The target is a glutaredoxin family protein from a Spirochaetales bacterium.

Target sequence: MSIYEKIPFMQEAGNSTGHEVTVYALSTCGFCKRAIAYLKEKNVAFRYVYVDTLPQDVRQELKTTLRDTFQRSLLYPYLVVDGNQVVTGFVKEKWDELIGITPSGT

Starting antibody Fv, with each chain numbered sequentially: VH: EVQLVESGGGLVQPGGSLRLSCAASGFTISSYRMHWVRQAPGKGLEWVASINANVGSTYYADSVKGRFTISADTSKNTAYLQMNSLRAEDTAVYYCARDLADGFFAYVLGYWGQGTLVTVSS VL: DIQMTQSPSSLSASVGDRVTITCRASQSIPNLLAWYQQKPGKAPKLLIYSAKNLHSGVPSRFSGSRSGTDFTLTISSLQPEDFATYYCQQNPGTRLTFGQGTKVEIK

The predicted pose of the binder on its target:
Amino acid sequence: MSIYEKIPFMQEAGNSTGHEVTVYALSTCGFCKRAIAYLKEKNVAFRYVYVDTLPQDVRQELKTTLRDTFQRSLLYPYLVVDGNQVVTGFVKEKWDELIGITPSGT
Amino acid sequence: EVQLVESGGGLVQPGGSLRLSCAASGFTISSYRMHWVRQAPGKGLEWVASINANVGSTYYADSVKGRFTISADTSKNTAYLQMNSLRAEDTAVYYCARDLADGFFAYVLGYWGQGTLVTVSS
Amino acid sequence: DIQMTQSPSSLSASVGDRVTITCRASQSIPNLLAWYQQKPGKAPKLLIYSAKNLHSGVPSRFSGSRSGTDFTLTISSLQPEDFATYYCQQNPGTRLTFGQGTKVEIK
């Protein structure tokens, strides 16, 4: 069983962008809450998890796997699009581009 | 217990059409990305197309874009490759494959079918 | 586009030899690289994912590593069942790209 199959993602309803959108977050992180609220505001279908709420062994395995796979420091919120594109931190313009969110009025 | 079984290969003339099927068992096809990979005789592996039925996305190699259509029928747990305007260079064994895990490590092909031969010849 | 150059295209080796196969990326990529084994007349089989992780049931004599843009598959002590063709594969964005293959033959 893959580590990712052990994660109880929250599924957020919305419109499909044609991309698979996954957010790894911390429950105590203000930027994470803003990023999740932003995706809800844009009515984006996505899934997320608060990594700090996972059992310790699952949390450590997940953190190690993400760092090893993407060769990136684990900074939250941690966006993964289509399982292979990563943005660390809530960088709105990069999130819009990768997720396929069109700017307002276009 | 994951199994993928391809069918629908055969001999077809240039300009013709074929539809390949990939019958899946041991998992729900809409929960994973599905792929077609082909291999011309004596040649290497070439990715052809991918579908993620969960988010409604499809992707194609440039060599087949506009001619091939990947689809899935979740009620039959089967993926398809509709191949139109076939050319001699499309001659290959076509493999169906599934991602290793749900929604992560996209395009890591953990499970493969046995392949079905498509021959495009006059 | 990121090019993958797999080398060598073929090699001859004896049972017990240490075998090394390399895939070089034209630019830096994440550890999203897989290795596959294919025997004649058979479908490919996943060996290594994420550059270094063994897939379930793969013998420990297989290992994957990375140095810069070079990804390496190593077979520490070649066995008779390891004579096959090996492919690397990477997935930048929504596309898959395979290396051209390395045929490992009996010397």

Every structure and every effect on binding described here is a computed prediction, not a measurement.

The first mutant is heavy F105N, in CDR-H3, where the phenylalanine packs against target Y4. Predicted binding is essentially unchanged, and the starting design remains the parent, the design against which each mutant is compared. The asparagine only grazes target S2, while heavy N52 gains contact with target E20 and heavy F104 with target R47. These gains may make up for the lost aromatic packing.

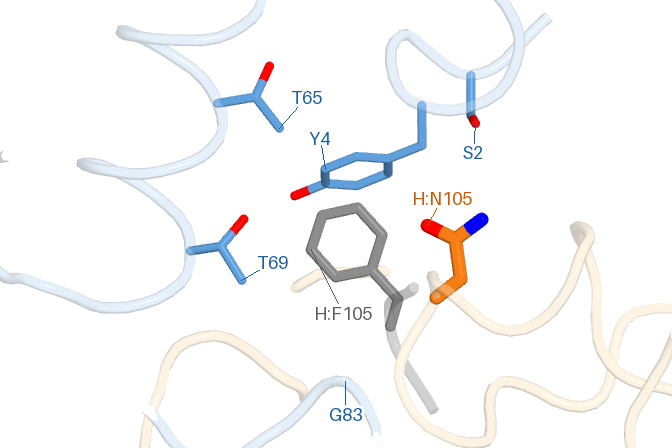
Heavy F105N is shown with target S2, Y4, T65 and T69, with the old side chain in gray, the new one in orange and target residues in blue. Throughout, dashed lines are the polar contacts of just the one model drawn; the text follows the consensus of the predictions, so the two can differ.

Light P30K replaces a CDR-L1 proline that rests against target F70, a helix residue. The mutation is predicted to weaken binding sharply and is dropped. The complex cannot be modelled with confidence, so there are no new contacts to inspect. Proline both restrains the backbone and offers a compact nonpolar surface to an aromatic ring, and a flexible, charged lysine probably does neither job well.

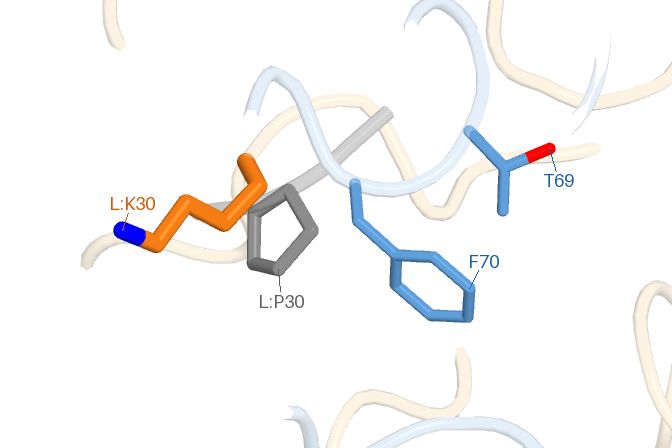
Light P30K is shown with target T69 and F70.

Two positions along, light L32F alters a leucine that touches target T69 and N84, bridging a helix and a strand. Predicted binding becomes much weaker, so the leucine stays. No reliable pose emerges. Both side chains are hydrophobic, which points to shape as the likely problem: a broad, rigid ring may not fit where the branched leucine does.

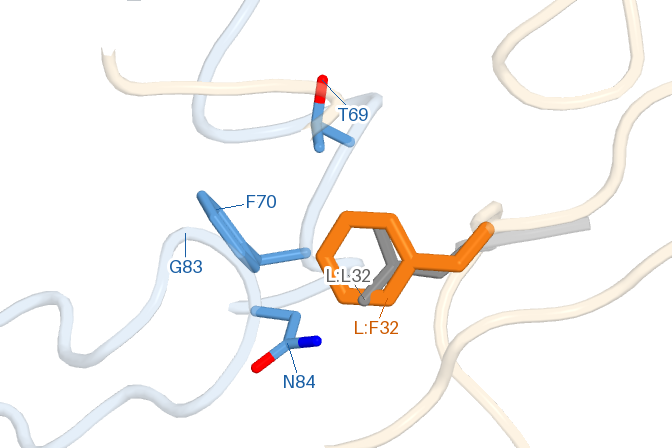
Light L32F is shown with target T69, F70, G83 and N84.

Heavy Y59V + light N31D changes both chains. Heavy Y59, in CDR-H2, hydrogen bonds to the backbone of target G18. Light N31 hydrogen bonds to the backbone of target D68, makes a backbone-to-backbone hydrogen bond with target T69, and packs against target T69 and Q71. The pair is predicted to weaken binding greatly and is discarded. The pose is uncertain, and either mutation could be responsible. Valine lacks the tyrosine's reach and hydroxyl, while aspartate gives up the amide hydrogen bond donor and brings a negative charge near target D68.

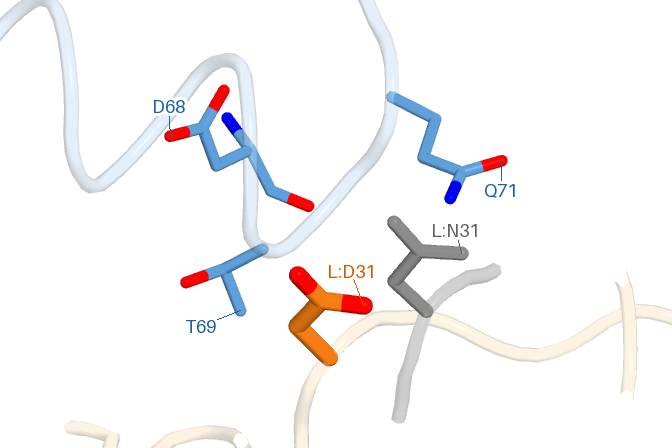
Light N31D is shown with target D68, T69 and Q71.

Heavy R33S removes a CDR-H1 arginine that forms a salt bridge with target E20 and a hydrogen bond with the backbone of target D82. A large weakening of binding is predicted, and the parent is retained. The model finds no trustworthy placement for this mutant. Serine is short and neutral, so it presumably cannot link the two target loops as the long, positively charged arginine does.

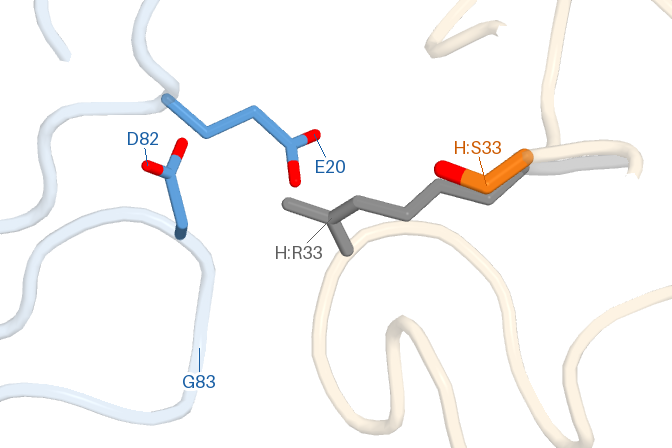
Heavy R33S is shown with target E20, D82 and G83.

Back in CDR-H3, heavy F104E changes a ring that packs against target Y4, L66 and F70. This mutant is predicted to weaken binding and is set aside. The glutamate lies against target Y4, Y24 and V80 and hydrogen bonds to Y24, but no longer packs against L66 or F70. One hydrogen bond is probably poor compensation for placing a charge in a largely hydrophobic pocket and losing contact with the helix.

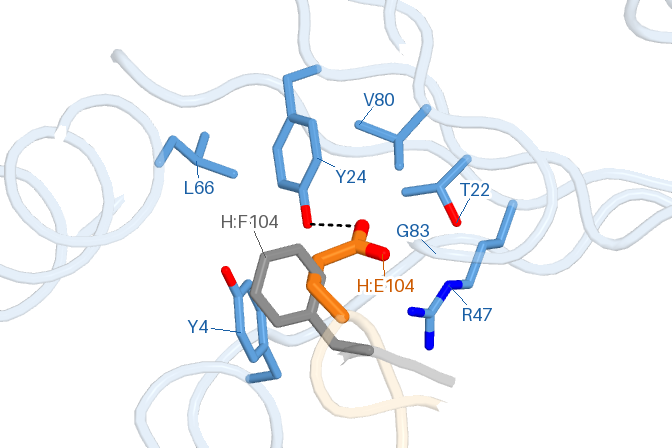
Heavy F104E is shown with target Y4, Y24, R47, L66 and V80.

Heavy A106P acts on a small CDR-H3 residue that sits against target G83. Binding is predicted to stay about level, and the alanine is kept. The proline only brushes target Y4, T69 and G83, while heavy F104 trades its contact with target Y4 for contacts with E20 and R47. The loop seems able to accommodate proline by rearranging, with no net benefit.

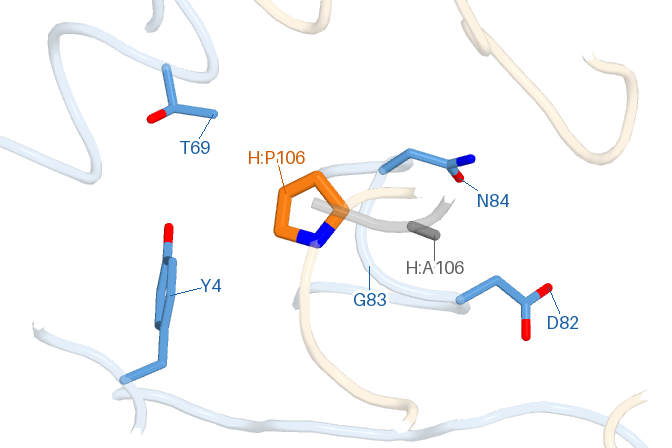
Heavy A106P is shown with target Y4, T69, G83 and N84.

Light P30R returns to the proline beside target F70. The substitution is predicted to weaken binding severely and goes no further. As with lysine, the binding pose is unresolved. Arginine can stack on aromatic rings, but that possibility apparently does not replace the proline's close fit or its hold on the loop.

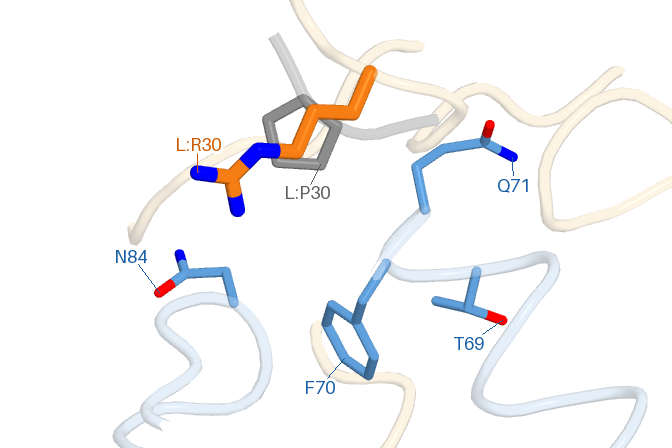
Light P30R is shown with target T69, F70, Q71 and N84.

Heavy R33N puts an amide in place of the arginine that engages target E20 and the D82 backbone. Predicted binding falls steeply, and the arginine remains. Again there is no dependable model of the complex. Asparagine can donate hydrogen bonds, so this result and the serine one together suggest that polarity is not enough. The position probably needs arginine's length, its charge or both.

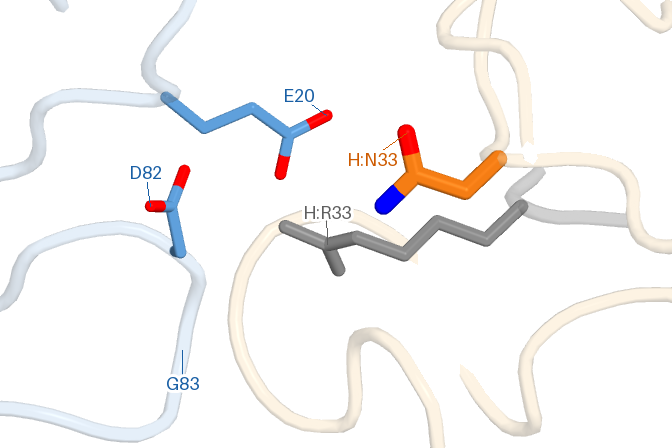
Heavy R33N is shown with target E20, D82 and G83.

Heavy G103P replaces a CDR-H3 glycine that has only marginal contact with target E20, R47 and G83. No appreciable change in binding is predicted, so the parent stands. The proline makes no consistent contact with the target, although heavy R33 gains packing against target E20. Since proline is tolerated, glycine's unusual backbone freedom seems unnecessary here.

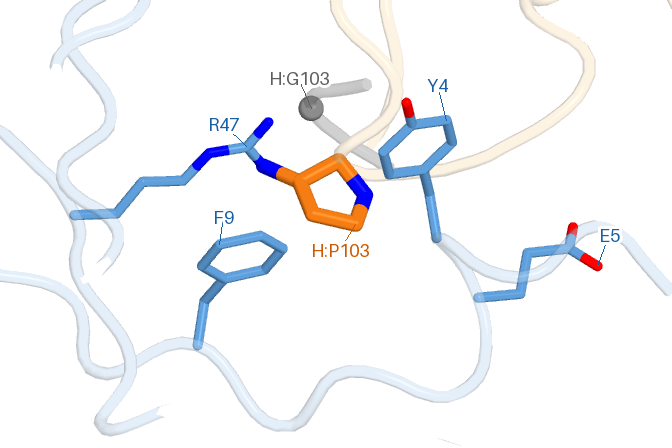
Heavy G103P is shown with target Y4, E5, F9 and R47, with the old binder superimposed on the new pose.

Heavy G103S changes the same glycine, with its faint contacts to target E20, R47 and G83. It is predicted to strengthen binding, and this mutant becomes the parent. The serine itself only skims target E20 and R47, so the contacts do not explain the gain. A small hydroxyl may suit these charged surroundings, or it may subtly alter the loop's preferred shape.

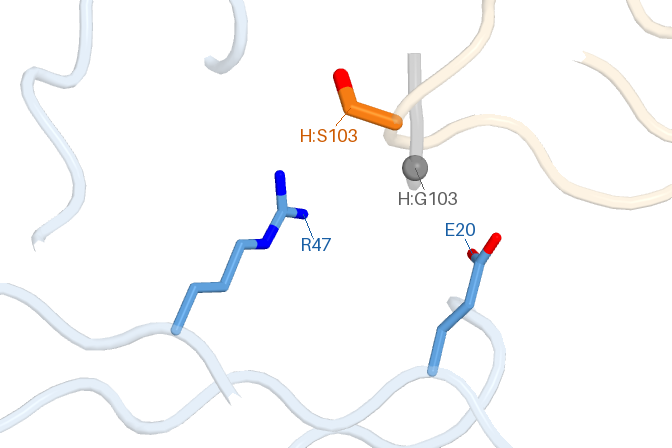
Heavy G103S is shown with target E20 and R47.

On this background, light P92F replaces a CDR-L3 proline that lightly touches target N84 and Q85 on a strand. Stronger binding is predicted, and the mutation joins heavy G103S in the new parent. The phenylalanine's own contact with those residues is still slight. Elsewhere, heavy F104 gains packing against target Y24, heavy A106 against target G83 and light P30 against target Q71, while heavy F105 loses contact with target S2. The benefit may therefore be indirect, arising from the way both chains settle onto the target.

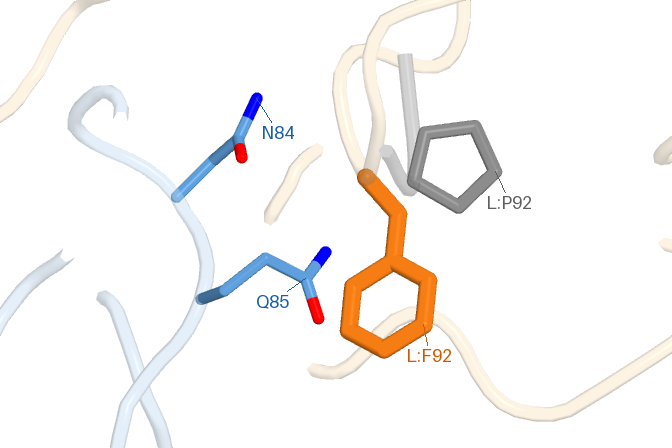
Light P92F is shown with target N84 and Q85.

Next comes heavy F104M + light T94N. In the parent, heavy F104 packs against target Y4, Y24, L62, L66 and F70, whereas light T94, in CDR-L3, has no stable contact with the target. Together the mutations are predicted to strengthen binding greatly, and both are carried into the parent. The methionine packs against target Y4, L62, T65 and L66, and the asparagine both packs against and hydrogen bonds to target D82. Heavy F105 gains contact with target T65 and light S50 a hydrogen bond to target T69, while heavy S103 loses a hydrogen bond it had been making with target R47.

Unlike glutamate, methionine keeps position 104 nonpolar, and its flexibility may let it follow the helix surface. Asparagine supplies a hydrogen bond donor suited to an aspartate. Both explanations are plausible, but neither mutation appears alone, so the credit belongs to the pair.

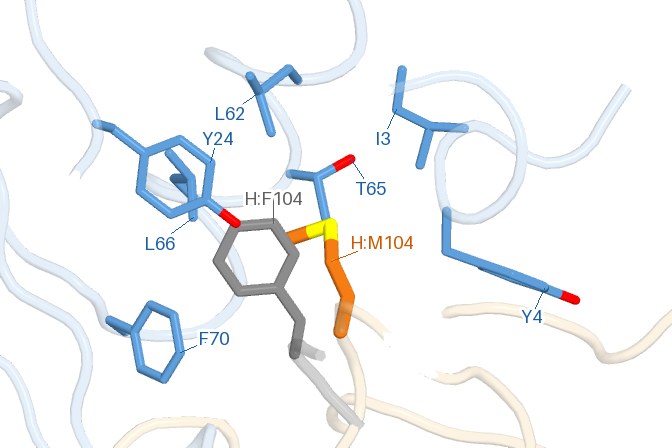
Heavy F104M is shown with target Y4, Y24, L62, T65, L66 and F70.

Light P30N revisits the CDR-L1 proline, which now packs against both target F70 and Q71. It is predicted to weaken binding substantially and is not adopted. The asparagine keeps only the F70 contact. Light L32 and light S50 lose their interactions with target T69, and light N94 loses its packing against target D82, although the hydrogen bond from heavy S103 to target R47 returns. Such scattered losses suggest that the proline helps position the light chain as a whole.

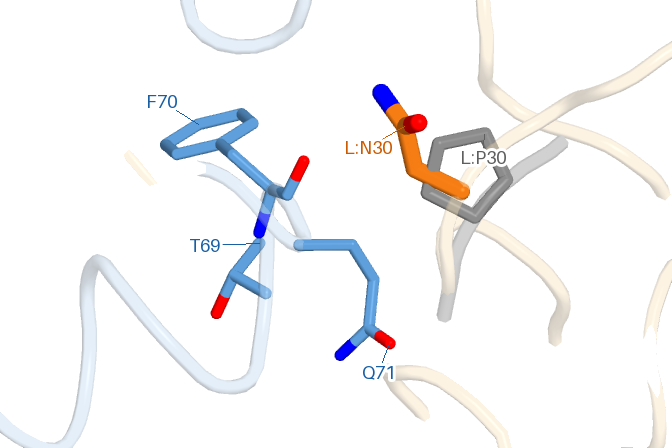
Light P30N is shown with target T69, F70 and Q71.

Heavy Y59F removes just the hydroxyl from a tyrosine that, in the current parent, only grazes target G18, H19 and D82. The prediction is weaker binding, so tyrosine is retained. The phenylalanine has no persistent target contact, and light N94 loses both its hydrogen bond and its packing with target D82. The hydroxyl may help organize the polar surroundings of that aspartate, which would make it useful despite its sparse direct contacts.

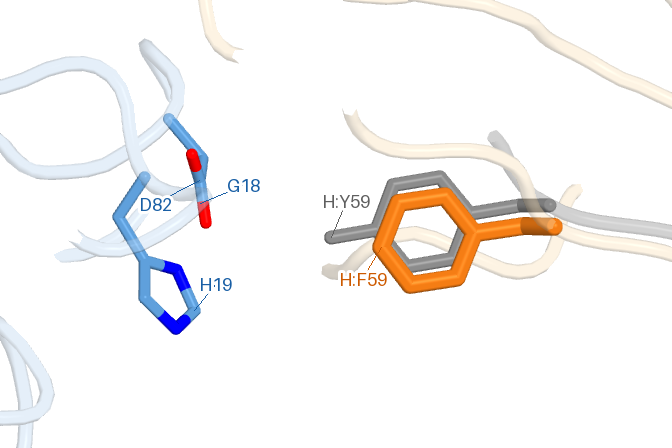
Heavy Y59F is shown with target G18, H19 and D82.

Heavy N54R + light P30N combines a change at a CDR-H2 asparagine that makes no regular target contact with replacement of the proline against target F70 and Q71. The combination is predicted to weaken binding, and neither mutation is kept. The arginine forms a salt bridge with target E20 but also approaches the like-charged target R47. Light N30 again holds only target F70, and the packing of light L32 on target T69 and of light N94 on target D82 is lost. The penalty is smaller than for light P30N alone, so the arginine may offset part of it, though its effect with the proline in place is unknown.

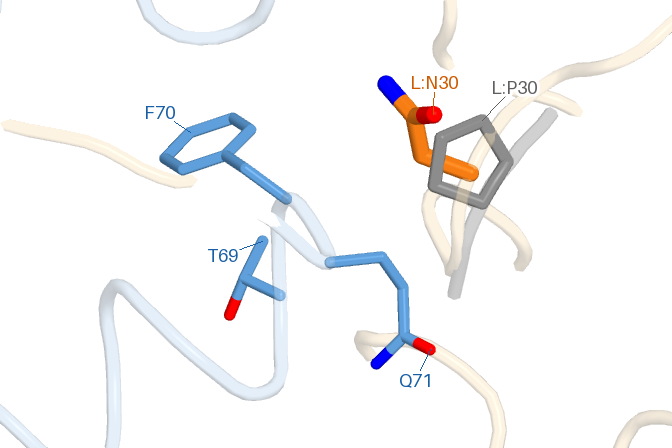
Light P30N, from the double mutant, is shown with target T69, F70 and Q71.

Light P30V offers a small, nonpolar substitute for the proline on target F70 and Q71. Binding is predicted to weaken markedly, leaving the parent unchanged. Valine preserves both local contacts, yet light N31 loses its backbone hydrogen bond with target T69, light S50 loses its hydrogen bond to the same residue, and heavy F105 loses contact with target T65. Hydrophobic packing alone is apparently insufficient, which supports a role for proline's backbone constraint.

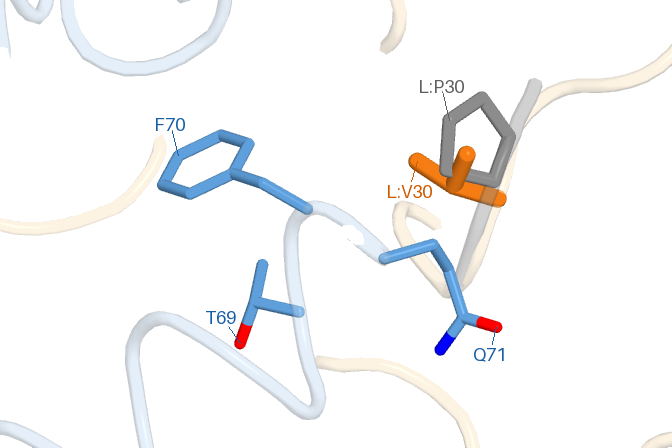
Light P30V is shown with target T69, F70 and Q71.

Light P30Y places an aromatic ring where the proline meets target F70 and Q71. This is predicted to weaken binding, though less than the other single substitutions here, and the proline stays. The tyrosine packs against target F70 and R72 and hydrogen bonds to R72. Heavy N52 gains a hydrogen bond to target E20, and heavy S57 gains packing and a hydrogen bond at target G18. However, light L32 and light S50 lose their hold on target T69, and heavy F105 on target T65. The new interactions probably repay only part of the cost of loosening the grip on the helix.

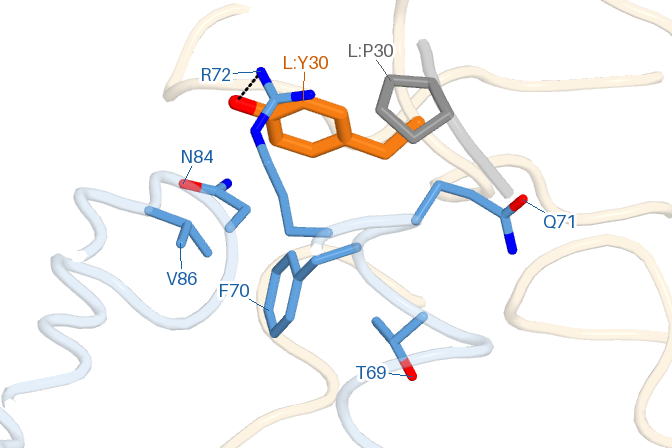
Light P30Y is shown with target T69, F70, Q71 and R72.

The best design overall carries heavy G103S + heavy F104M + light P92F + light T94N. It is predicted to bind much more strongly than the starting antibody, and its interface is modelled with confidence.

Final sequence: VH: EVQLVESGGGLVQPGGSLRLSCAASGFTISSYRMHWVRQAPGKGLEWVASINANVGSTYYADSVKGRFTISADTSKNTAYLQMNSLRAEDTAVYYCARDLADSMFAYVLGYWGQGTLVTVSS VL: DIQMTQSPSSLSASVGDRVTITCRASQSIPNLLAWYQQKPGKAPKLLIYSAKNLHSGVPSRFSGSRSGTDFTLTISSLQPEDFATYYCQQNFGNRLTFGQGTKVEIK

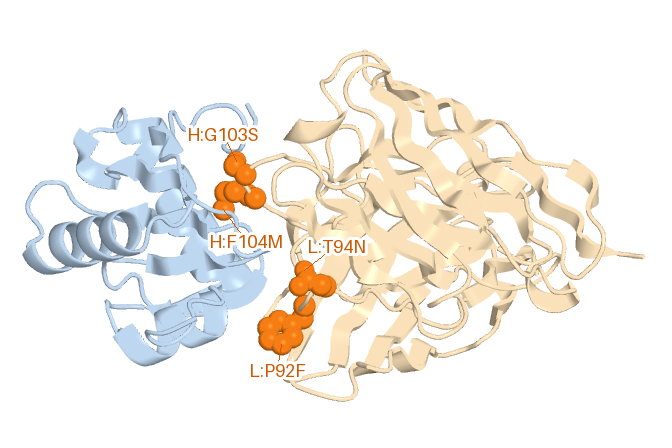
The whole final complex is shown with the target in pale blue, the binder in pale orange and the side chains that differ from the start as orange spheres.

For this target, the predictions favor a binder that covers the largely hydrophobic surface around target Y4, L62, T65 and L66 with nonpolar CDR-H3 side chains. Methionine at heavy 104 fills that role in the best design, whereas glutamate is disfavored. Heavy 105 and 106 are more forgiving, and serine is preferred to glycine or proline at heavy 103.

Along target D68 to Q71, the predictions favor a precisely shaped CDR-L1: proline at light 30 against target F70, leucine at light 32, and preserved hydrogen bonds from light N31 and light S50 to the helix. Charged, polar, branched and aromatic replacements for the proline all fare worse, as does phenylalanine in place of the leucine.

Around target E20 and D82, the models favor arginine at heavy 33 over shorter neutral residues, and tyrosine over phenylalanine at heavy 59. Asparagine at light 94 supplies a further hydrogen bond to target D82, though its benefit is seen only together with heavy F104M. Beside the target strand, phenylalanine is preferred at light 92, where it packs against target Q85 in the final model while light N91 and light G93 make backbone hydrogen bonds to target N84. Above all, avoid trading the existing fit along the helix for a new salt bridge or hydrogen bond, since each such exchange is predicted to weaken binding.